# Designing a minibinder for TusC

The target is the sulfurtransferase complex subunit TusC from Neptunomonas.

Target sequence: MQQKKLLIILSRAPYGNAHSKDALDIALTAAAFEQEVALLFCEDACSILLNSQQPEKTGQKNLASICSALPMYDIETLYVEQRALKENGINASDLILPAHEVDQAAIASLIRESDIVLRF

Starting binder sequence: PPFNVEEFYELADEFEEALEDGDEERLEELAAQIIILFSESGPDFGLDDEEREKFFYFVIRAIQYL

Computed backbone of the complex, before any changes:
């Protein structure tokens, strides 16, 4: 009945699976029903937010297009796992959308503060 | 376990009826069952695009009653 605070966690690379697309689709659906949505990109999923590496890859291009629509649905709270950026060699400046870098302590707080956590 | 599409359609029908009736107690009971179905089945549900869209709609509606 009431508005819920959702945390949607993506952990998989953008190729060859439906996990990340499912996560983004459910995030957009939740926002359409006026739920408060935050996205957390962990592990290999941080590569979903890259622009400059993938001009000719159609699959990653599709996910980037979906991510570009997030602000239009008032999904503006994006987090990225700090360790994931480091381990994948990604600079925060290379991301297609602004995202807050979070360490493990911050991630634990985000999970605790959320009403519902969905992991993909 | 594989996604039980028959259970989904039964829950969806009952949930829609409870919405029409304004039966919040029933909605809470059905919402719990929908979320259990979602949690036990995912992430790859084996659904076509229309079925996925409908299922995700009910998952989000169910969350509102938890």
């Amino acid at each position: 009945m009431q508005q819920k605070k959702l945390l949607i966690i993506l952990s998989r690379a953008p190729y060859g699976n439906a996990h990340s697309k499912d996560a983004l689709d459910i995030a957009l659906t939740a926002a359409a029903f006026e739920q408060e949505v935050a996205l957390l990109f962990c592990e290999d999923a941080c590569s979903i937010l890259l622009n400059s590496q993938q001009p000719e890859k159609t699959g990653q291009k599709n996910l980037a297009s979906i991510c570009s629509a997030l602000p239009m649905y008032d999904i503006e709270t994006l987090y990225v796992e700090q360790r994931a950026l480091k381990e994948n060699g990604i600079n925060a400046s290379d991301l297609i959308l602004p995202a807050h870098e979070v360490d493990q302590a911050a991630i634990a707080s985000l999970i605790r503060e959320s009403d519902i956590v969905l992991r993909f | 376990p594989p996604f039980n599409v028959e259970e989904f359609y039964e829950l969806a029908d009952e949930f829609e009826e409870a919405l029409e009736d304004g039966d919040e107690e029933r909605l809470e009971e059905l919402a719990a069952q929908i979320i259990i179905l979602f949690s036990e089945s995912g992430p790859d549900f084996g659904l076509d695009d229309e079925e996925r869209e409908k299922f995700f709609y009910f998952v989000i509606r169910a969350i509102q009653y938890l």

All structures and effects described here come from a computational model and have not been checked by measurement.

1. What happens when the binder changes F to D at position 56 and Y to M at position 65? The starting design has no reliable placement on TusC, so neither old residue has known partners. Predicted binding is weaker, and the variant's placement is also uncertain. The starting design remains the incumbent, the best so far.

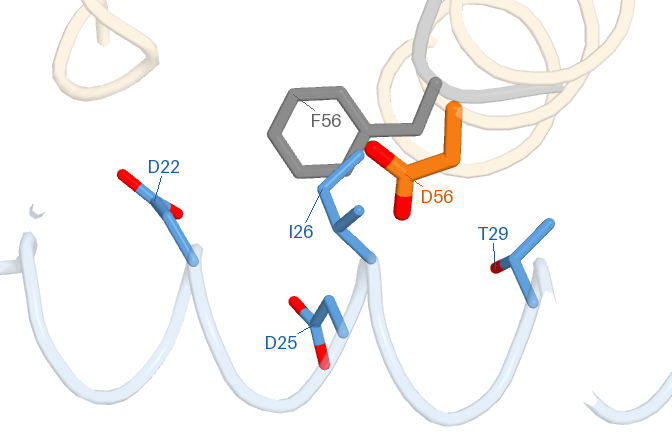
F to D at binder position 56 with target D22, D25, I26 and T29; close-ups show old side chains in gray, new ones in orange and target residues in blue. Here and below, any dashes link polar atoms that lie close in one sampled model; the text goes by what most predictions agree on, which may be fewer bonds.

2. What about Y to L at position 57 and I to Y at position 63, both in the binder's third helix and without known partners? The pair is expected to reduce affinity. No dependable contacts emerge to explain why.

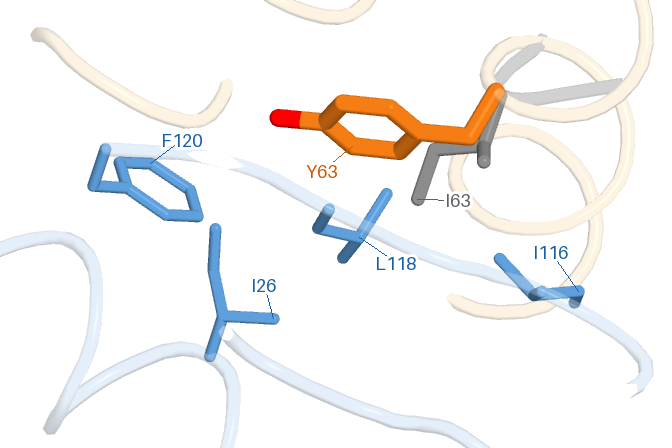
I to Y at position 63, the old binder laid onto the new pose, with target I26, I116, L118 and F120.

3. How does the binder respond to P to S at loop position 43, I to S at position 63 and L to W at terminal position 66? Predicted binding weakens. With the binding mode unresolved before and after, no single mutation can be blamed.

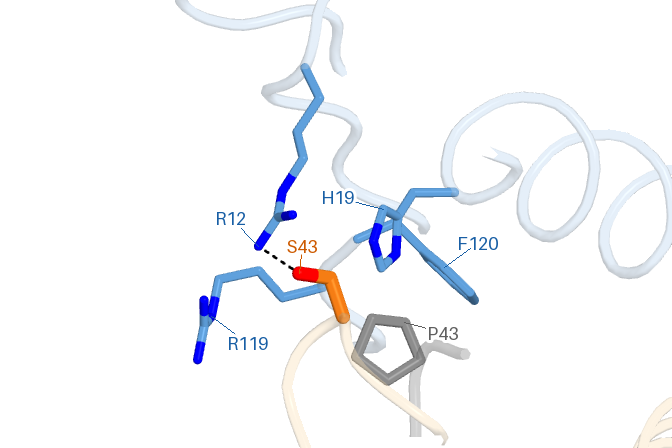
P to S at position 43, with target R12, H19, R119 and F120.

4. Does I to V at position 60, which trims one carbon from the third helix, make a difference? Expected affinity is about the same. The model still cannot place the binder, and the incumbent stays.

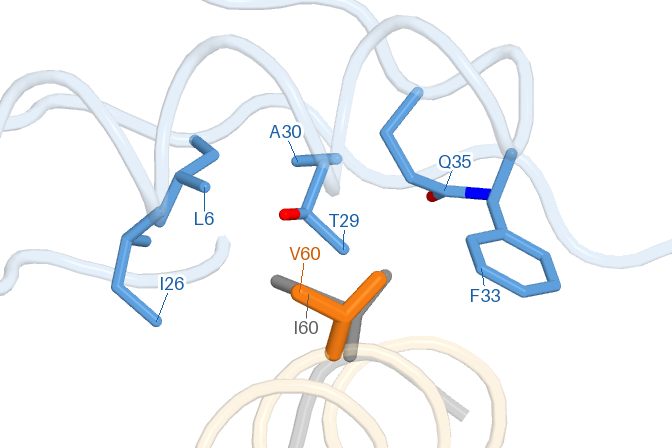
I to V at position 60, with target L6, I26, T29, A30, F33 and Q35.

5. What follows from F to Y at position 38 in the second helix, with V to K at position 59 and Y to V at position 65 in the third? These mutations are expected to reduce affinity. Neither design docks convincingly, leaving the cause open.

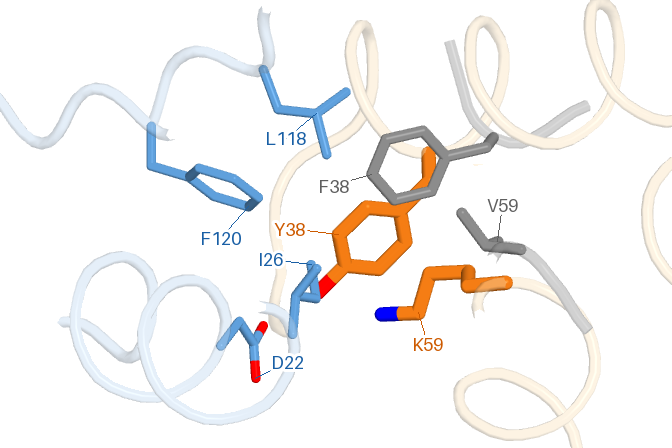
F to Y at position 38 and V to K at position 59, with target D22, I26, L118 and F120.

6. How do E to Q at position 24, F to W at position 56 and Q to M at position 64 fare, again with no known partners? Predicted binding is essentially unchanged. The placement remains doubtful, and none is kept.

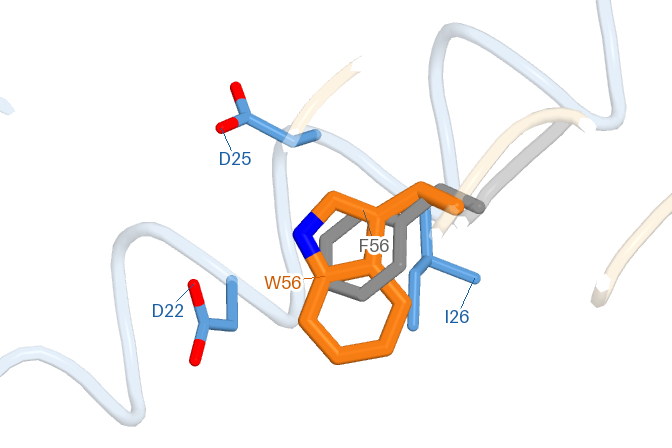
F to W at position 56, with target D22, D25 and I26.

7. What about E to L at position 24, Q to R at position 33 and S to N at position 39, all in the second helix? Predicted binding is stronger, and this variant becomes the incumbent. The binder now has a credible placement, with its N39 hydrogen-bonded to the backbone of target V117, while its L24 and R33 make no consistent contact. An amide suits the exposed backbone of a strand and may anchor the helix, although the three mutations share the credit.

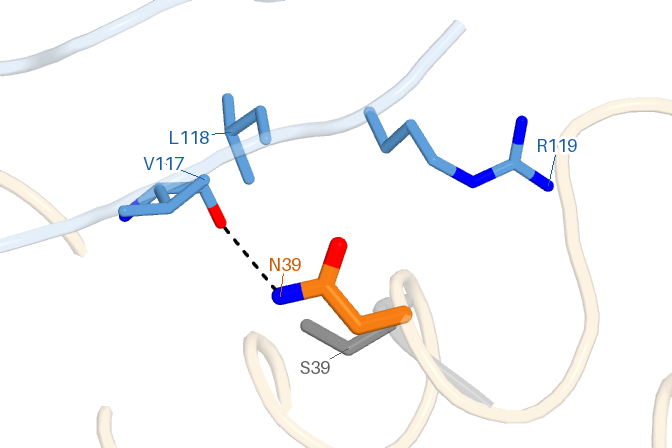
S to N at position 39, the old binder laid onto the new pose, with target V117, L118 and R119.

8. Binder E28 has no regular partner, while L66 rests on target I116 and bonds through its backbone to target K4. What do E to K at position 28 and L to A at position 66 do? They are expected to enhance affinity greatly, and both carry forward. Neither position changes partners, but binder D44 gains a salt bridge to target R12 and a hydrogen bond to target H19. The benefit may be indirect, and its source is unclear.

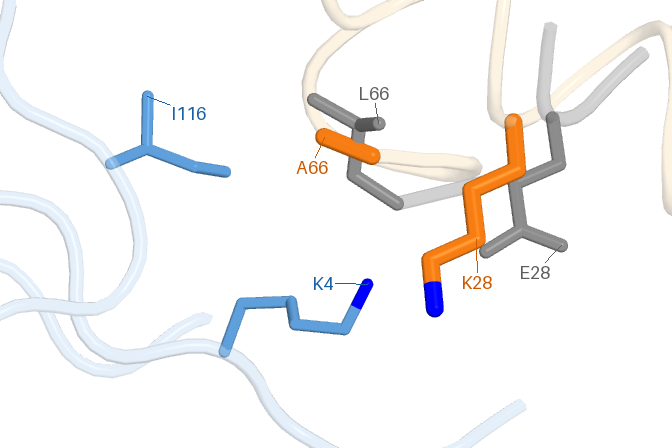
L to A at position 66 and E to K at position 28, with target K4 and I116.

9. What comes of F to H at position 38, F to K at position 56 and Q to L at position 64? The old residues touch target L118 and F120, D22 and I26, and M1, respectively. Predicted binding holds about level, so the incumbent stays. Binder H38 adds a hydrogen bond to the target's R119 backbone, and L64 meets target F33. Binder K56 forms salt bridges with target D22 and D25 but sits near the like charge of K21, and the binder's D44 loses its salt bridge. Gains and losses may cancel.

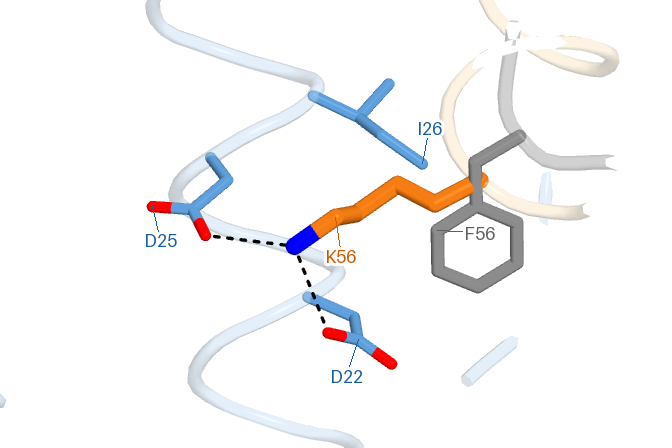
F to K at position 56, with target D22, D25 and I26.

10. Binder P43 lies against target R12, H19 and F120, and binder I63 against I116. What if P goes to S at position 43 and I to V at position 63? Predicted binding is far weaker. Binder V63 adds target L6 and Q35, but S43 keeps only F120, and binder D44 loses its bond to H19. Proline's rigid ring may hold this loop in shape, though it is not tested alone.

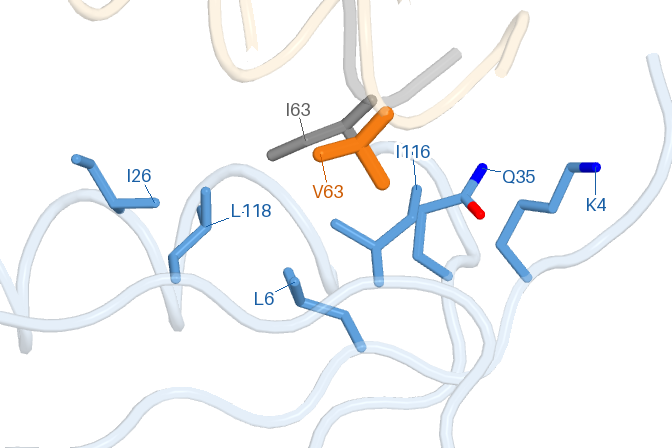
I to V at position 63, with target K4, L6, I26, Q35, I116 and L118.

11. How about L to Y at position 37, F to H at position 38 and K to Y at position 54? Of the old residues, only F38 consistently touches the target, at L118 and F120. The combination is expected to reduce affinity. Binder H38 again bonds to the target's R119 backbone, and neither tyrosine finds a partner. Binder P43 leaves target F120 and binder D44 loses target R12, so a disturbed loop may contribute.

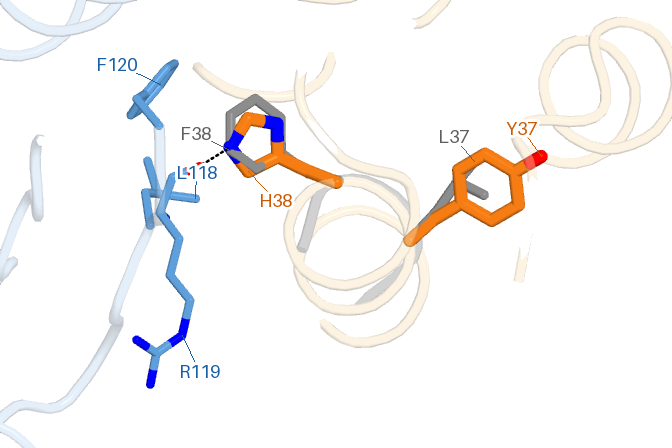
F to H at position 38 and L to Y at position 37, with target L118, R119 and F120.

12. Binder F38 covers target L118 and F120, and binder I60 covers T29 and F33. What is the effect of F to M at position 38 and I to L at position 60? Expected affinity drops sharply, and the model can no longer place the binder reliably. Both replacements are hydrophobic, which suggests that shape matters at one or both positions.

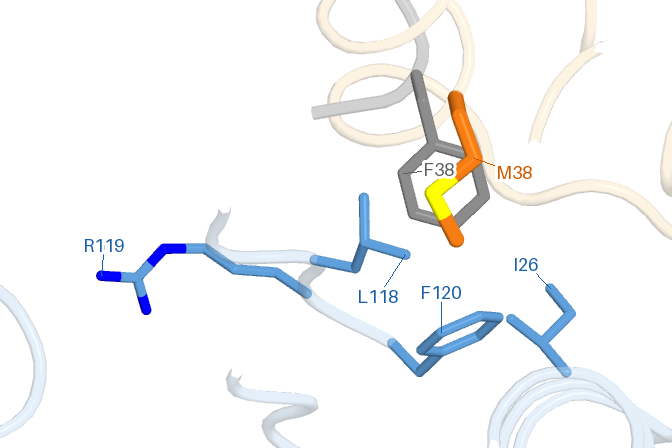
F to M at position 38, with target I26, L118, R119 and F120.

13. Does A to S at position 66 matter, where the binder touches target I116 and K4? Predicted binding barely changes, and alanine stays. Serine keeps both contacts, probably because it is also small and the bond to K4 uses the binder's backbone.

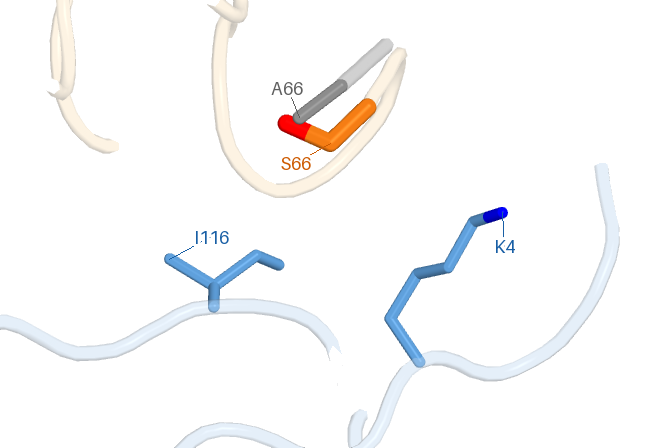
A to S at position 66, with target K4 and I116.

14. Binder N39 now bonds to the backbones of target V117 and R119, and binder R52 forms a salt bridge with target D22. What do N to T at position 39 and R to K at position 52 bring? Predicted binding is weaker. Binder K52 preserves the salt bridge, whereas T39 loses both hydrogen bonds. Threonine's shorter reach is the likelier cause, although the mutations are not separated.

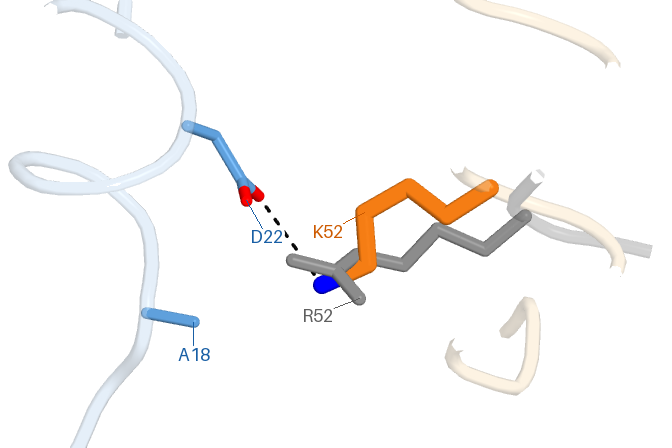
R to K at position 52, with target A18 and D22.

15. What about Q to L at position 64 alone, where glutamine touches target M1? This mutation is expected to enhance affinity, and it joins the incumbent. Leucine settles against target F33 and Q35, and binder I60 gains target I26, though binder I35 and V59 slip off L118. A nonpolar side chain probably suits the exposed ring of F33 better than an amide does.

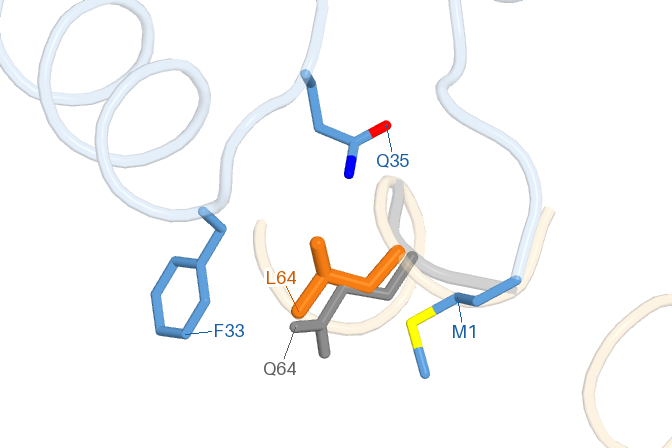
Q to L at position 64, with target M1, F33 and Q35.

16. Binder F38 lies on target L118 and F120, while binder V59 only grazes L118. How do F to H at position 38 and V to M at position 59 fare? Predicted binding is stronger, and both are kept. Binder H38 bonds to the target's R119 backbone while retaining F120, and the longer M59 spans target I26 and L118. Methionine plausibly fills a hydrophobic gap. Histidine's own share is uncertain, since earlier variants containing it showed no gain.

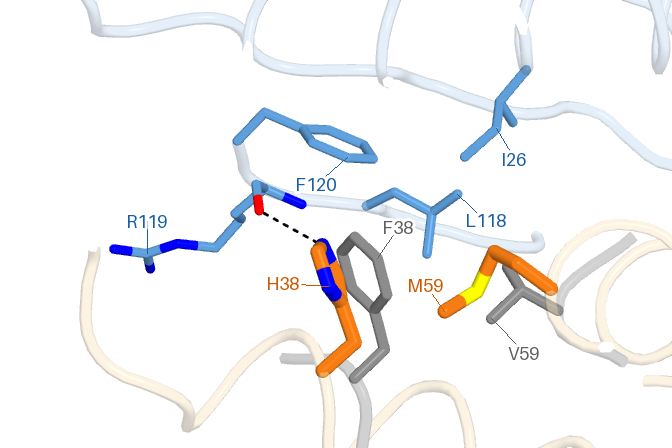
F to H at position 38 and V to M at position 59, with target I26, L118, R119 and F120.

17. What results from R to F at position 52, which pairs with target D22, and A to M at position 66, beside target K4 and I116? Predicted binding is much weaker, and the placement becomes unreliable. Phenylalanine cannot form the salt bridge, a plausible cause, but added bulk at the binder's end may also count.

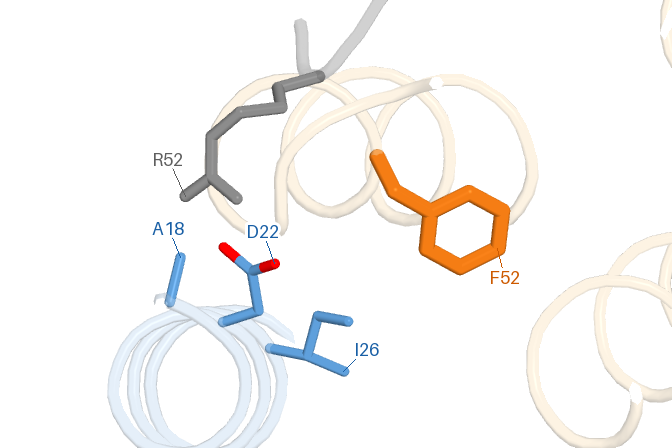
R to F at position 52, the variant laid onto the earlier design's pose, with target A18, D22 and I26.

18. How does the binder take R to N at position 52, I to M at position 60 and L to E at position 64? The old side chains meet target D22; I26, T29 and F33; and F33 and Q35, respectively. The variant is expected to reduce affinity. Binder N52 scarcely reaches D22, M60 trades F33 for A30, and E64 keeps only a backbone bond to target K4. Losing the salt bridge and uncovering F33 probably both contribute.

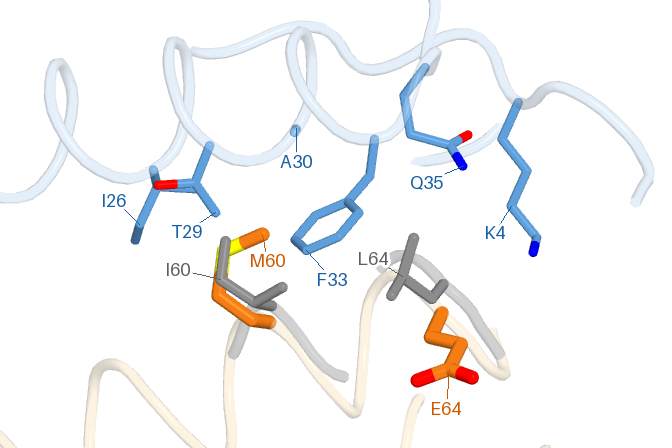
I to M at position 60 and L to E at position 64, with target K4, I26, T29, A30, F33 and Q35.

The best design overall is variant 16, with a confidently modelled interface and far stronger predicted binding than the start.

Final binder sequence: PPFNVEEFYELADEFEEALEDGDLERLKELAARIIILHNESGPDFGLDDEEREKFFYFMIRAILYA

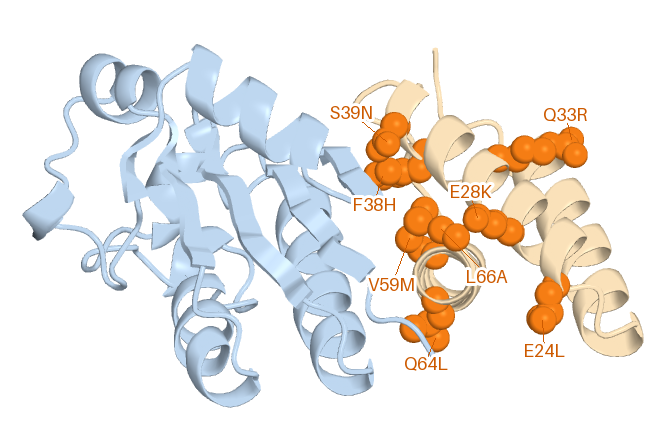
The final complex, with the target in pale blue, the binder in pale orange and side chains that differ from the start as orange spheres.

The predictions favor a hydrophobic binder face, formed by I35, F56, M59, I60, I63 and L64, over the target's L6, I26, T29, F33, I116 and L118. Leucine at binder position 64 has the most direct support, as it improves predicted binding by itself. Around this face, the model favors asparagine at 39 and, more tentatively, histidine at 38 for hydrogen bonds to the target's V117 and R119 backbone. It also favors a positive side chain at 52 opposite target D22, proline at 43 beside target R12 and H19, and a small residue at 66.

Changes to avoid, though tested only in combinations, include threonine at 39, serine at 43, an uncharged residue at 52, leucine or methionine at 60, and glutamate at 64.